Nanobody variants against a Mesorhizobium DUF982 domain-containing protein

The site on this DUF982 domain-containing protein from Mesorhizobium poses a problem of mixed chemistry. Its helices present leucines and alanines close beside amides and charged side chains. A binder that covers the nonpolar groups also takes water away from their polar neighbours, and has to balance the two. The binder here is a nanobody (VHH), and each mutant is made from and compared with the incumbent, the best design so far. All structures and binding outcomes are computer predictions, not measurements.

Target sequence: MQDQRFETPVRVALGKSGHTIYTVDRVAQAADILLNRWLASPGKKHTAARKACLSVLQRLGAVRHARKAFDEAAAEAGILVEHDPFG

Starting nanobody: QVQLQESGGGLVQPGGSLRLSCAASGFTSNLFSMSWVRQAPGEGREWVSSILWFDGTTYYADSVKGRFTIARDNVKNTLYLLMDSLKSDDTAVYYCARTDMLPDDFSPSWGQGTQVTVSS

The predicted pose of the binder on its target:
Amino acid sequence: MQDQRFETPVRVALGKSGHTIYTVDRVAQAADILLNRWLASPGKKHTAARKACLSVLQRLGAVRHARKAFDEAAAEAGILVEHDPFG
Amino acid sequence: QVQLQESGGGLVQPGGSLRLSCAASGFTSNLFSMSWVRQAPGEGREWVSSILWFDGTTYYADSVKGRFTIARDNVKNTLYLLMDSLKSDDTAVYYCARTDMLPDDFSPSWGQGTQVTVSS
């Protein structure tokens, strides 16, 4: 229905041994990953990302802020794929 | 405190159907996600499906997509998993879980589980 999209995707390595690369381009998808598929111990950036995604889903926050927060959470957890996917 | 109680498991033949229920109490807001997670004997937990409670957005593992349906009833505070076309690989204890979006400490609440056995 209302699945707000990132301007550029965030790529994360999930699954067994980090072999599954997800291209995350929707706020609801990021929220699902943070809540239900997070393999690392949550840190402060994980909490901030959950709150930012919730704010967007409630129509109270900016998508760009949720993207930044999710990117930072992925970096904190060591699952961010930093290769530029757009050549 | 959130309390979660699963029911609806049982023994079923391959190709059969079951409906799992998770009765929840202690809700104070709708700012959470609920999930089904399963665990087969001797294996780790496998995420099955999730629903974002406040807007109803659903997600499924590839292994169950097209066969399982997650649903909610906001009036009864009940989560459902409708399982069709069951296979032996679906045999597991199924847990419902609730994960709140706001607390600083990540701490899912879990039910006790309900056994699903798919056997010919």
């Amino acid at each position: 229905m209302q699945d707000q999209r990132f301007e550029t995707p965030v790529r994360v390595a999930l699954g067994k041994s980090g072999h599954t690369i997800y291209t995350v381009d929707r706020v609801a998808q990021a929220a699902d990953i943070l809540l239900n598929r997070w393999l690392a111990s949550p840190g402060k950036k994980h909490t901030a990302a959950r709150k930012a995604c919730l704010s967007v889903l409630q129509r109270l926050g900016a998508v760009r802020h949720a993207r930044k927060a999710f990117d930072e959470a992925a970096a904190e957890a060591g699952i961010l794929v930093e290769h530029d996917p757009f050549g | 405190q959130v309390q979660l109680q699963e029911s609806g498991g049982g023994l079923v033949q391959p190709g059969g159907s079951l409906r799992l229920s998770c009765a929840a109490s202690g809700f104070t807001s709708n700012l959470f996600s609920m999930s089904w997670v399963r665990q087969a004997p001797g294996e780790g937990r496998e995420w099955v499906s999730s629903i974002l409670w406040f807007d109803g957005t659903t997600y499924y593992a590839d292994s169950v997509k097209g066969r399982f349906t997650i649903a909610r009833d906001n009036v009864k505070n009940t989560l459902y998993l409708l399982m069709d076309s069951l296979k032996s690989d679906d045999t597991a204890v199924y847990y419902c879980a609730r994960t709140d979006m706001l607390p600083d400490d990540f701490s899912p609440s879990w039910g006790q589980g309900t056994q699903v056995t798919v056997s010919s």

Residues are numbered sequentially along each chain, not by an antibody scheme.

Mutant S35H+L102W registers a drop in predicted affinity. In the starting design, Ser35 of CDR1 hydrogen bonds to target Asn36, and Leu102 of CDR3 rests against target Leu54. The mutant cannot be placed reliably on the target, so its contacts are unknown. Both new side chains are larger and may crowd the interface, but neither change can be singled out.

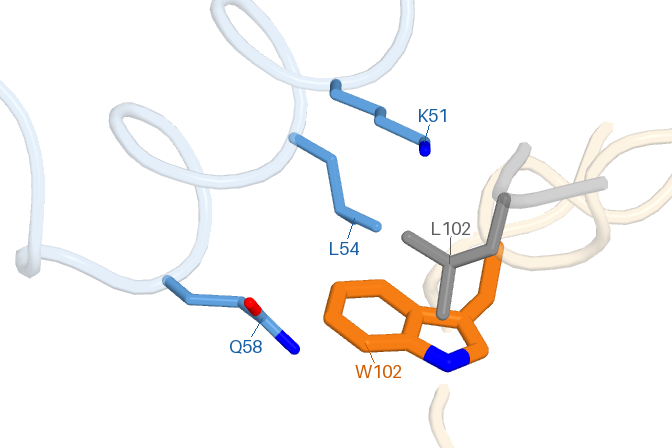
Close-up of L102W, with the old side chain in gray, the new one in orange, and target Lys51, Leu54 and Gln58 in blue. The close-ups each come from a single predicted structure, whose polar contacts are dashed; some don't hold up in repeat predictions, and the text doesn't count them.

The L31D+F32Y substitution is predicted to be roughly neutral for affinity, and the starting design stays. In CDR1, Leu31 only grazes target Leu54 and Gln58, and Asp31 grazes Gln58 alone. Neither ring at binder position 32 makes a lasting contact. Despite some rearrangement around target Asn36, these two positions seem too peripheral to matter much.

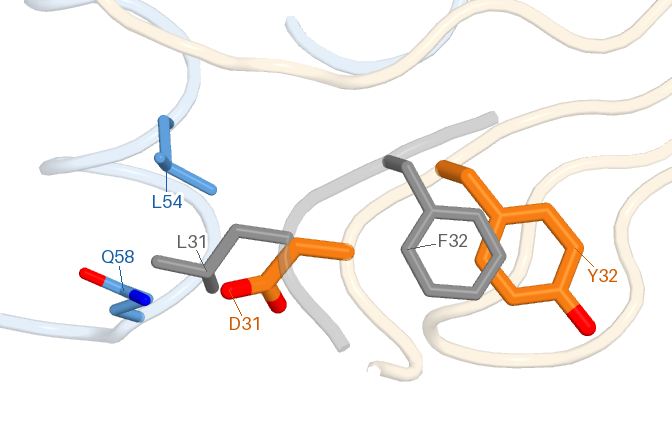
Close-up of L31D+F32Y with target Leu54 and Gln58.

Following Y59F, the nanobody is predicted to bind far more strongly, and this mutant becomes the incumbent. Tyr59 of CDR2 lies across target Ala28, Gln29 and Asp32 and hydrogen bonds to the backbone of the first two. Phe59 keeps the packing without those bonds. Elsewhere, binder Ser35 trades its hydrogen bond to target Asn36 for simple contact. The contacts do not readily explain so large a gain, though burying the hydroxyl may cost more than its bonds repay.

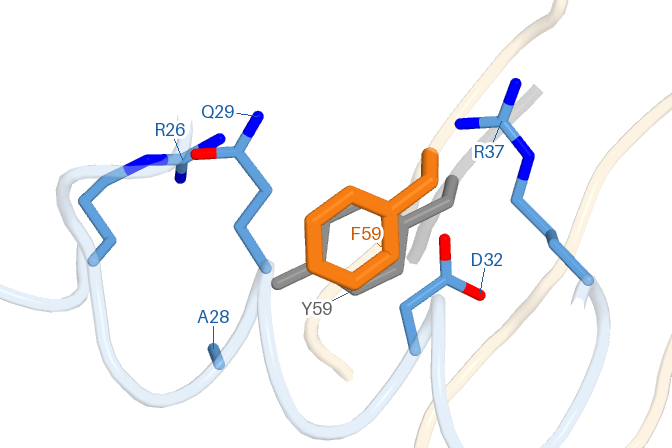
Close-up of Y59F with target Arg26, Ala28, Gln29, Asp32 and Arg37.

Mutant M101D+F106W registers a steep fall in predicted affinity. In the incumbent's CDR3, Met101 covers target Leu35 and Leu54 while its backbone bonds to target Arg50, and Phe106 sits among target Leu35, Pro42, His46 and Arg50. No dependable structure emerges for the mutant complex. A carboxylate is a poor partner for leucines and tryptophan may be too bulky, so either change could be responsible.

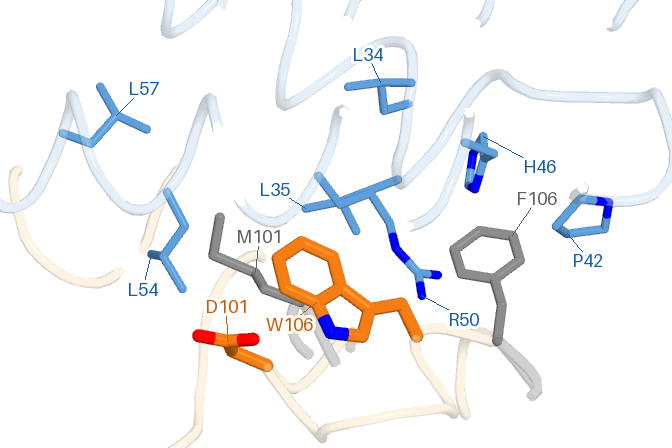
Close-up of M101D+F106W with target residues including Leu35, Pro42, His46, Arg50 and Leu54.

The S35N substitution reduces predicted affinity. Binder Ser35 touches target Asn36, and Asn35 keeps that contact and adds a hydrogen bond. The nanobody's framework Trp47 also comes against Asn36. The added contacts do not account for the loss, but the longer amide may be awkward to fit or costly to bury.

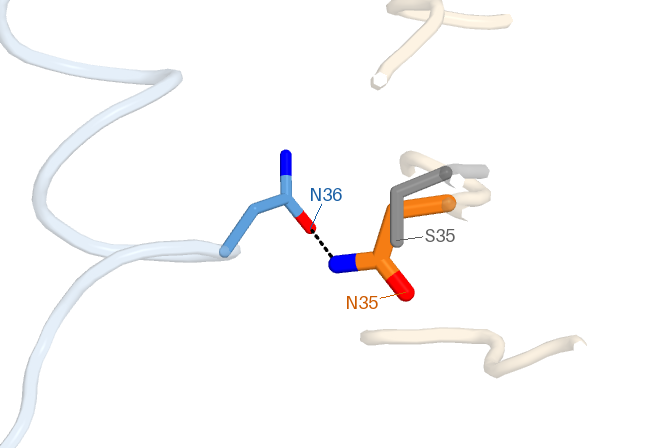
Close-up of S35N with target Asn36.

Following L52V, the nanobody is expected to bind much more weakly. Leu52 of CDR2 reaches target Ala28, whereas Val52 has no consistent contact with the target. Valine is also nonpolar, but it is shorter and branches closer to the backbone. Since alanine offers only a methyl group, the binder probably has to supply the reach.

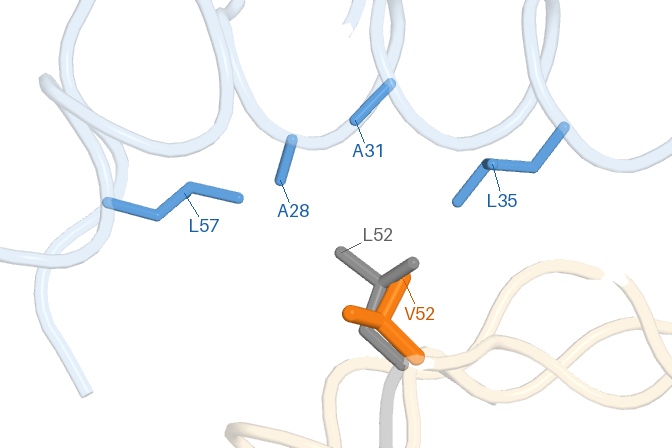
Close-up of L52V with target Ala28, Ala31, Leu35 and Leu57.

Mutant S33N comes out sharply down in computed affinity. Ser33 of CDR1 touches target Leu35 and hydrogen bonds to target Asn36. Asn33 does both and also presses against Asn36, while a salt bridge appears between binder Glu46 and target Lys16. No lost contact explains the result, which suggests that the space suits something as small as serine.

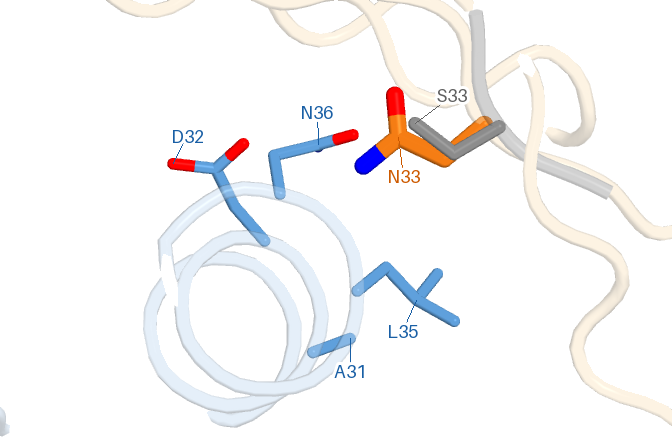
Close-up of S33N with target Ala31, Asp32, Leu35 and Asn36.

The F54Y substitution is about neutral for modelled affinity and is not kept. Phe54 of CDR2 leans on target Leu57, and Tyr54 touches target Gln58 as well. The hydroxyl appears to be tolerated here, but the extra contact brings no clear benefit.

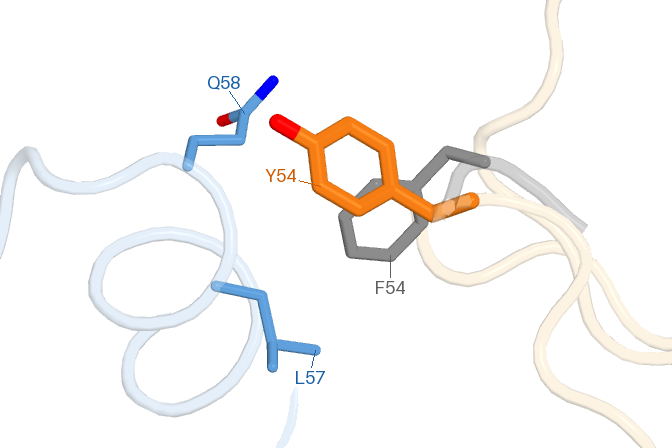
Close-up of F54Y with target Leu57 and Gln58.

Following S50R, predicted binding is far weaker. Ser50 of CDR2 sits against target Asn36 and hydrogen bonds to both it and target Asp32. Arginine could in principle pair with that aspartate, but the mutant has no trustworthy bound arrangement. The likely difficulty is fitting a long, charged side chain where serine already spans the gap.

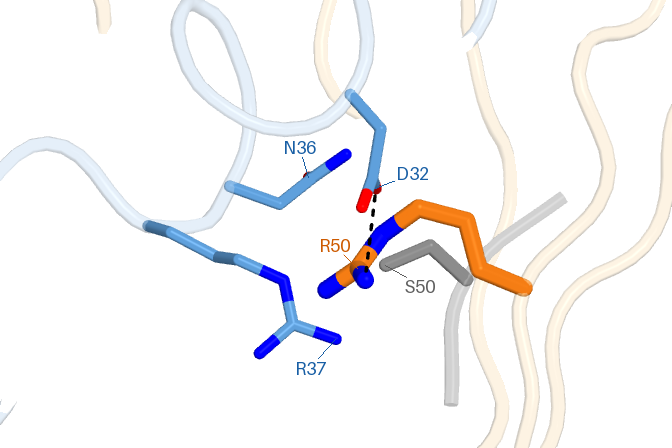
Close-up of S50R with target Asp32, Asn36 and Arg37.

Mutant M101F registers a large rise in predicted affinity and becomes the incumbent, carrying Y59F with it. Phe101 of CDR3 keeps methionine's contacts with target Leu35 and Leu54 and the backbone bond to target Arg50, and extends to target Ala31 and Leu57. Binder Thr99 also gains a hydrogen bond to target Asn36. A broad, rigid ring plausibly fills this hydrophobic patch better than a slim, flexible chain.

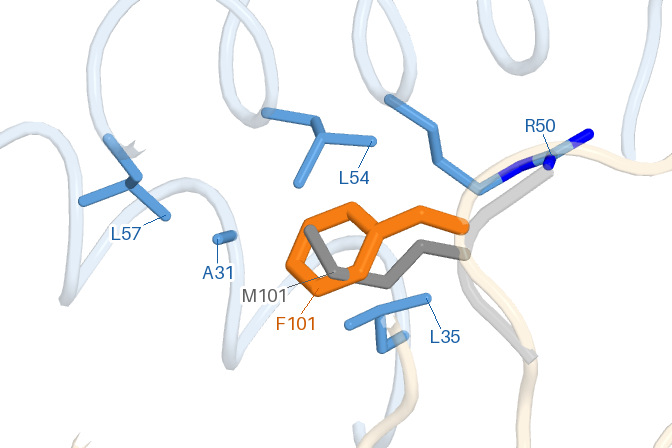
Close-up of M101F with target Ala31, Leu35, Arg50, Leu54 and Leu57.

The F106L substitution lowers predicted affinity. Leu106 of CDR3 still meets target Pro42, His46 and Arg50, but loses the ring's contact with target Leu35. The bond from binder Thr99 to target Asn36 also disappears. Leucine seems too small to bridge the whole pocket.

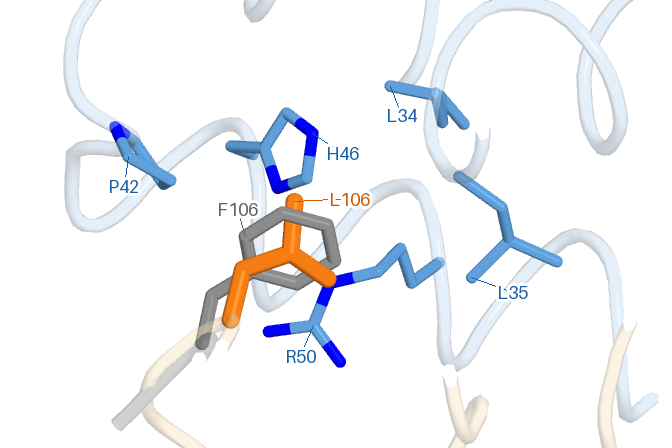
Close-up of F106L with target Leu34, Leu35, Pro42, His46 and Arg50.

Following L31N+D55S, the nanobody is predicted to bind about as strongly as before, and the incumbent stays. Asn31 of CDR1 keeps leucine's contact with target Leu54 and adds a hydrogen bond to target Gln58. In CDR2, Asp55 touches target Met1, while Ser55 has no regular partner. Binder Thr99 loses its bond to target Asn36. These gains and losses may each be minor, or they may cancel.

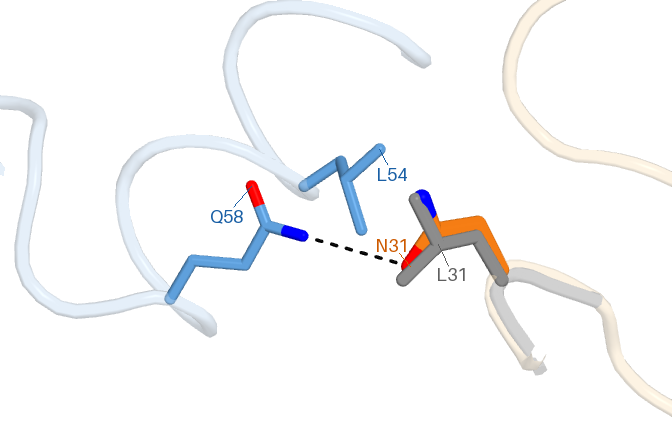
Close-up of L31N with target Leu54 and Gln58.

Mutant D55F+P103D comes out up in predicted affinity, and both changes join the incumbent. Where binder Asp55 meets only target Met1, Phe55 also covers target Leu54, Leu57 and Gln58, and the neighbouring binder Phe54 gives up Leu57. In CDR3, Asp103 keeps proline's backbone bond to target Arg50, Asp100 gains one to the same arginine, and Leu102 picks up target Lys51. Wider coverage of the leucines is a reasonable explanation, but an adjusted CDR3 could also contribute, and neither change is tested alone.

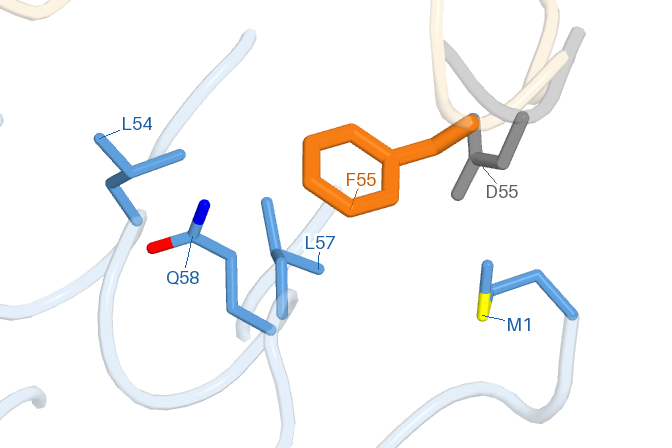
Close-up of D55F with target Met1, Leu54, Leu57 and Gln58.

The S33H substitution greatly reduces computed affinity. Binder His33 retains serine's contact with target Leu35 and its bond to target Asn36, and adds packing against Asn36 and a bond to target Asp32. However, CDR3 loses the bonds from Thr99 to target Asn36 and from Asp100 to target Arg50. As with S33N, extra bulk at this position seems to outweigh any added contact.

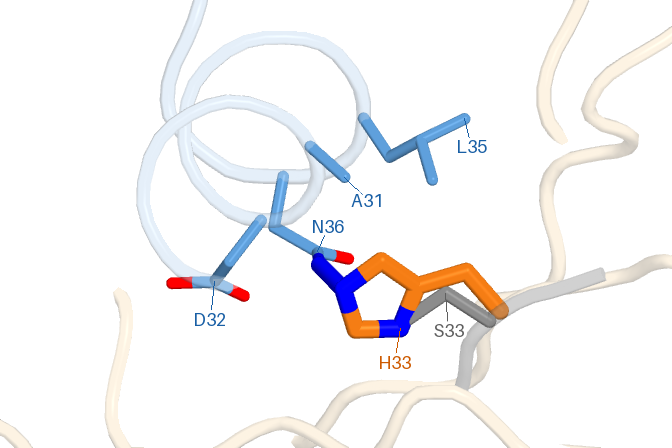
Close-up of S33H with target Ala31, Asp32, Leu35 and Asn36.

Following F59Y+T99I, the nanobody is predicted to bind far more weakly. Binder Tyr59 regains its bonds to the backbone of target Ala28 and Gln29. In CDR3, Ile99 still touches target Leu35 but, having no hydroxyl, loses threonine's bonds to that residue's backbone and to target Asn36. Binder Asp100 also lets go of target Arg50. The earlier Y59F result suggests that tyrosine accounts for at least part of the loss, so the cost of T99I itself is uncertain.

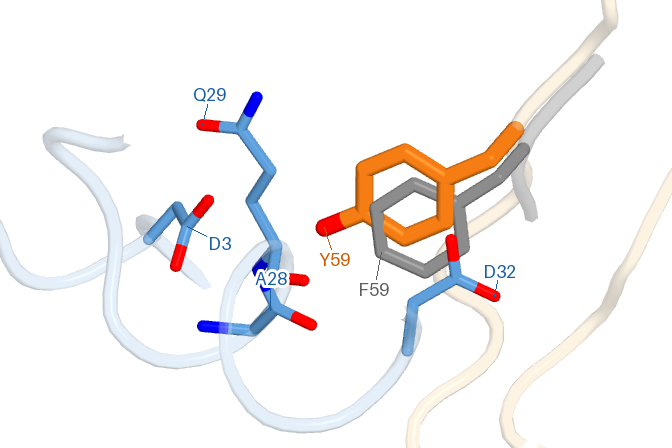
Close-up of F59Y with target Asp3, Ala28, Gln29 and Asp32.

Mutant F55T+F106L registers lower predicted affinity. Binder Thr55 keeps none of the ring's contacts with target Met1, Leu54, Leu57 and Gln58, although binder Phe54 takes up the two leucines. In CDR3, Leu106 again misses target Leu35, and binder Ser35, Ser50 and Thr99 each lose an interaction with target Asn36. Because F106L is unfavourable by itself in an earlier incumbent, the share due to F55T is unclear.

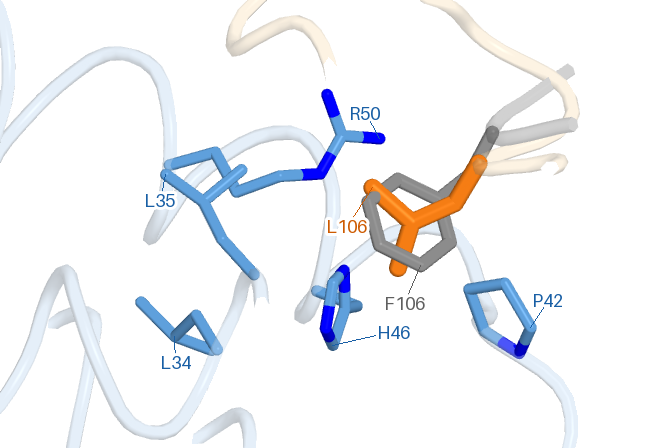
Close-up of F106L with target Leu34, Leu35, Pro42, His46 and Arg50.

The best design overall is D55F+Y59F+M101F+P103D. It is predicted to bind far more strongly than the starting nanobody, and its interface is modelled with confidence.

Final nanobody: QVQLQESGGGLVQPGGSLRLSCAASGFTSNLFSMSWVRQAPGEGREWVSSILWFFGTTFYADSVKGRFTIARDNVKNTLYLLMDSLKSDDTAVYYCARTDFLDDDFSPSWGQGTQVTVSS

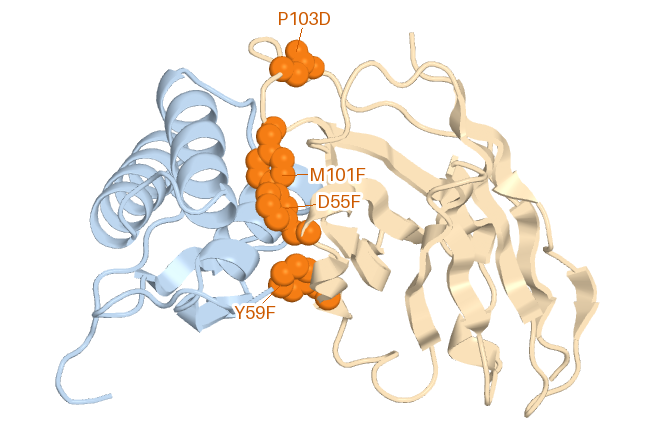
The whole final complex, with the target in pale blue, the binder in pale orange and the side chains that differ from the start as orange spheres.

The predictions favour a binder that covers this target's nonpolar surface with large hydrophobic side chains. The clearest cases are binder Phe101 on the patch formed by target Ala31, Leu35, Leu54 and Leu57, and binder Phe59, free of a hydroxyl, over target Ala28, Gln29 and Asp32. Reach appears to matter too: leucine is preferred to valine at binder position 52, and phenylalanine to leucine at 106. Binder Phe55 and Asp103 are supported as a pair, while positions 31, 32 and 54 seem to tolerate the changes tried.

Around target Asp32 and Asn36, the predictions favour small hydroxyl side chains, namely binder Ser33, Ser35 and Ser50 and, less certainly, Thr99. They argue against enlarging those serines, even when the replacement offers another hydrogen bond, and against shortening the hydrophobic residues that carry the interface. A charge facing the target's leucines from binder position 101 is probably also best avoided, though that evidence comes from a double mutant.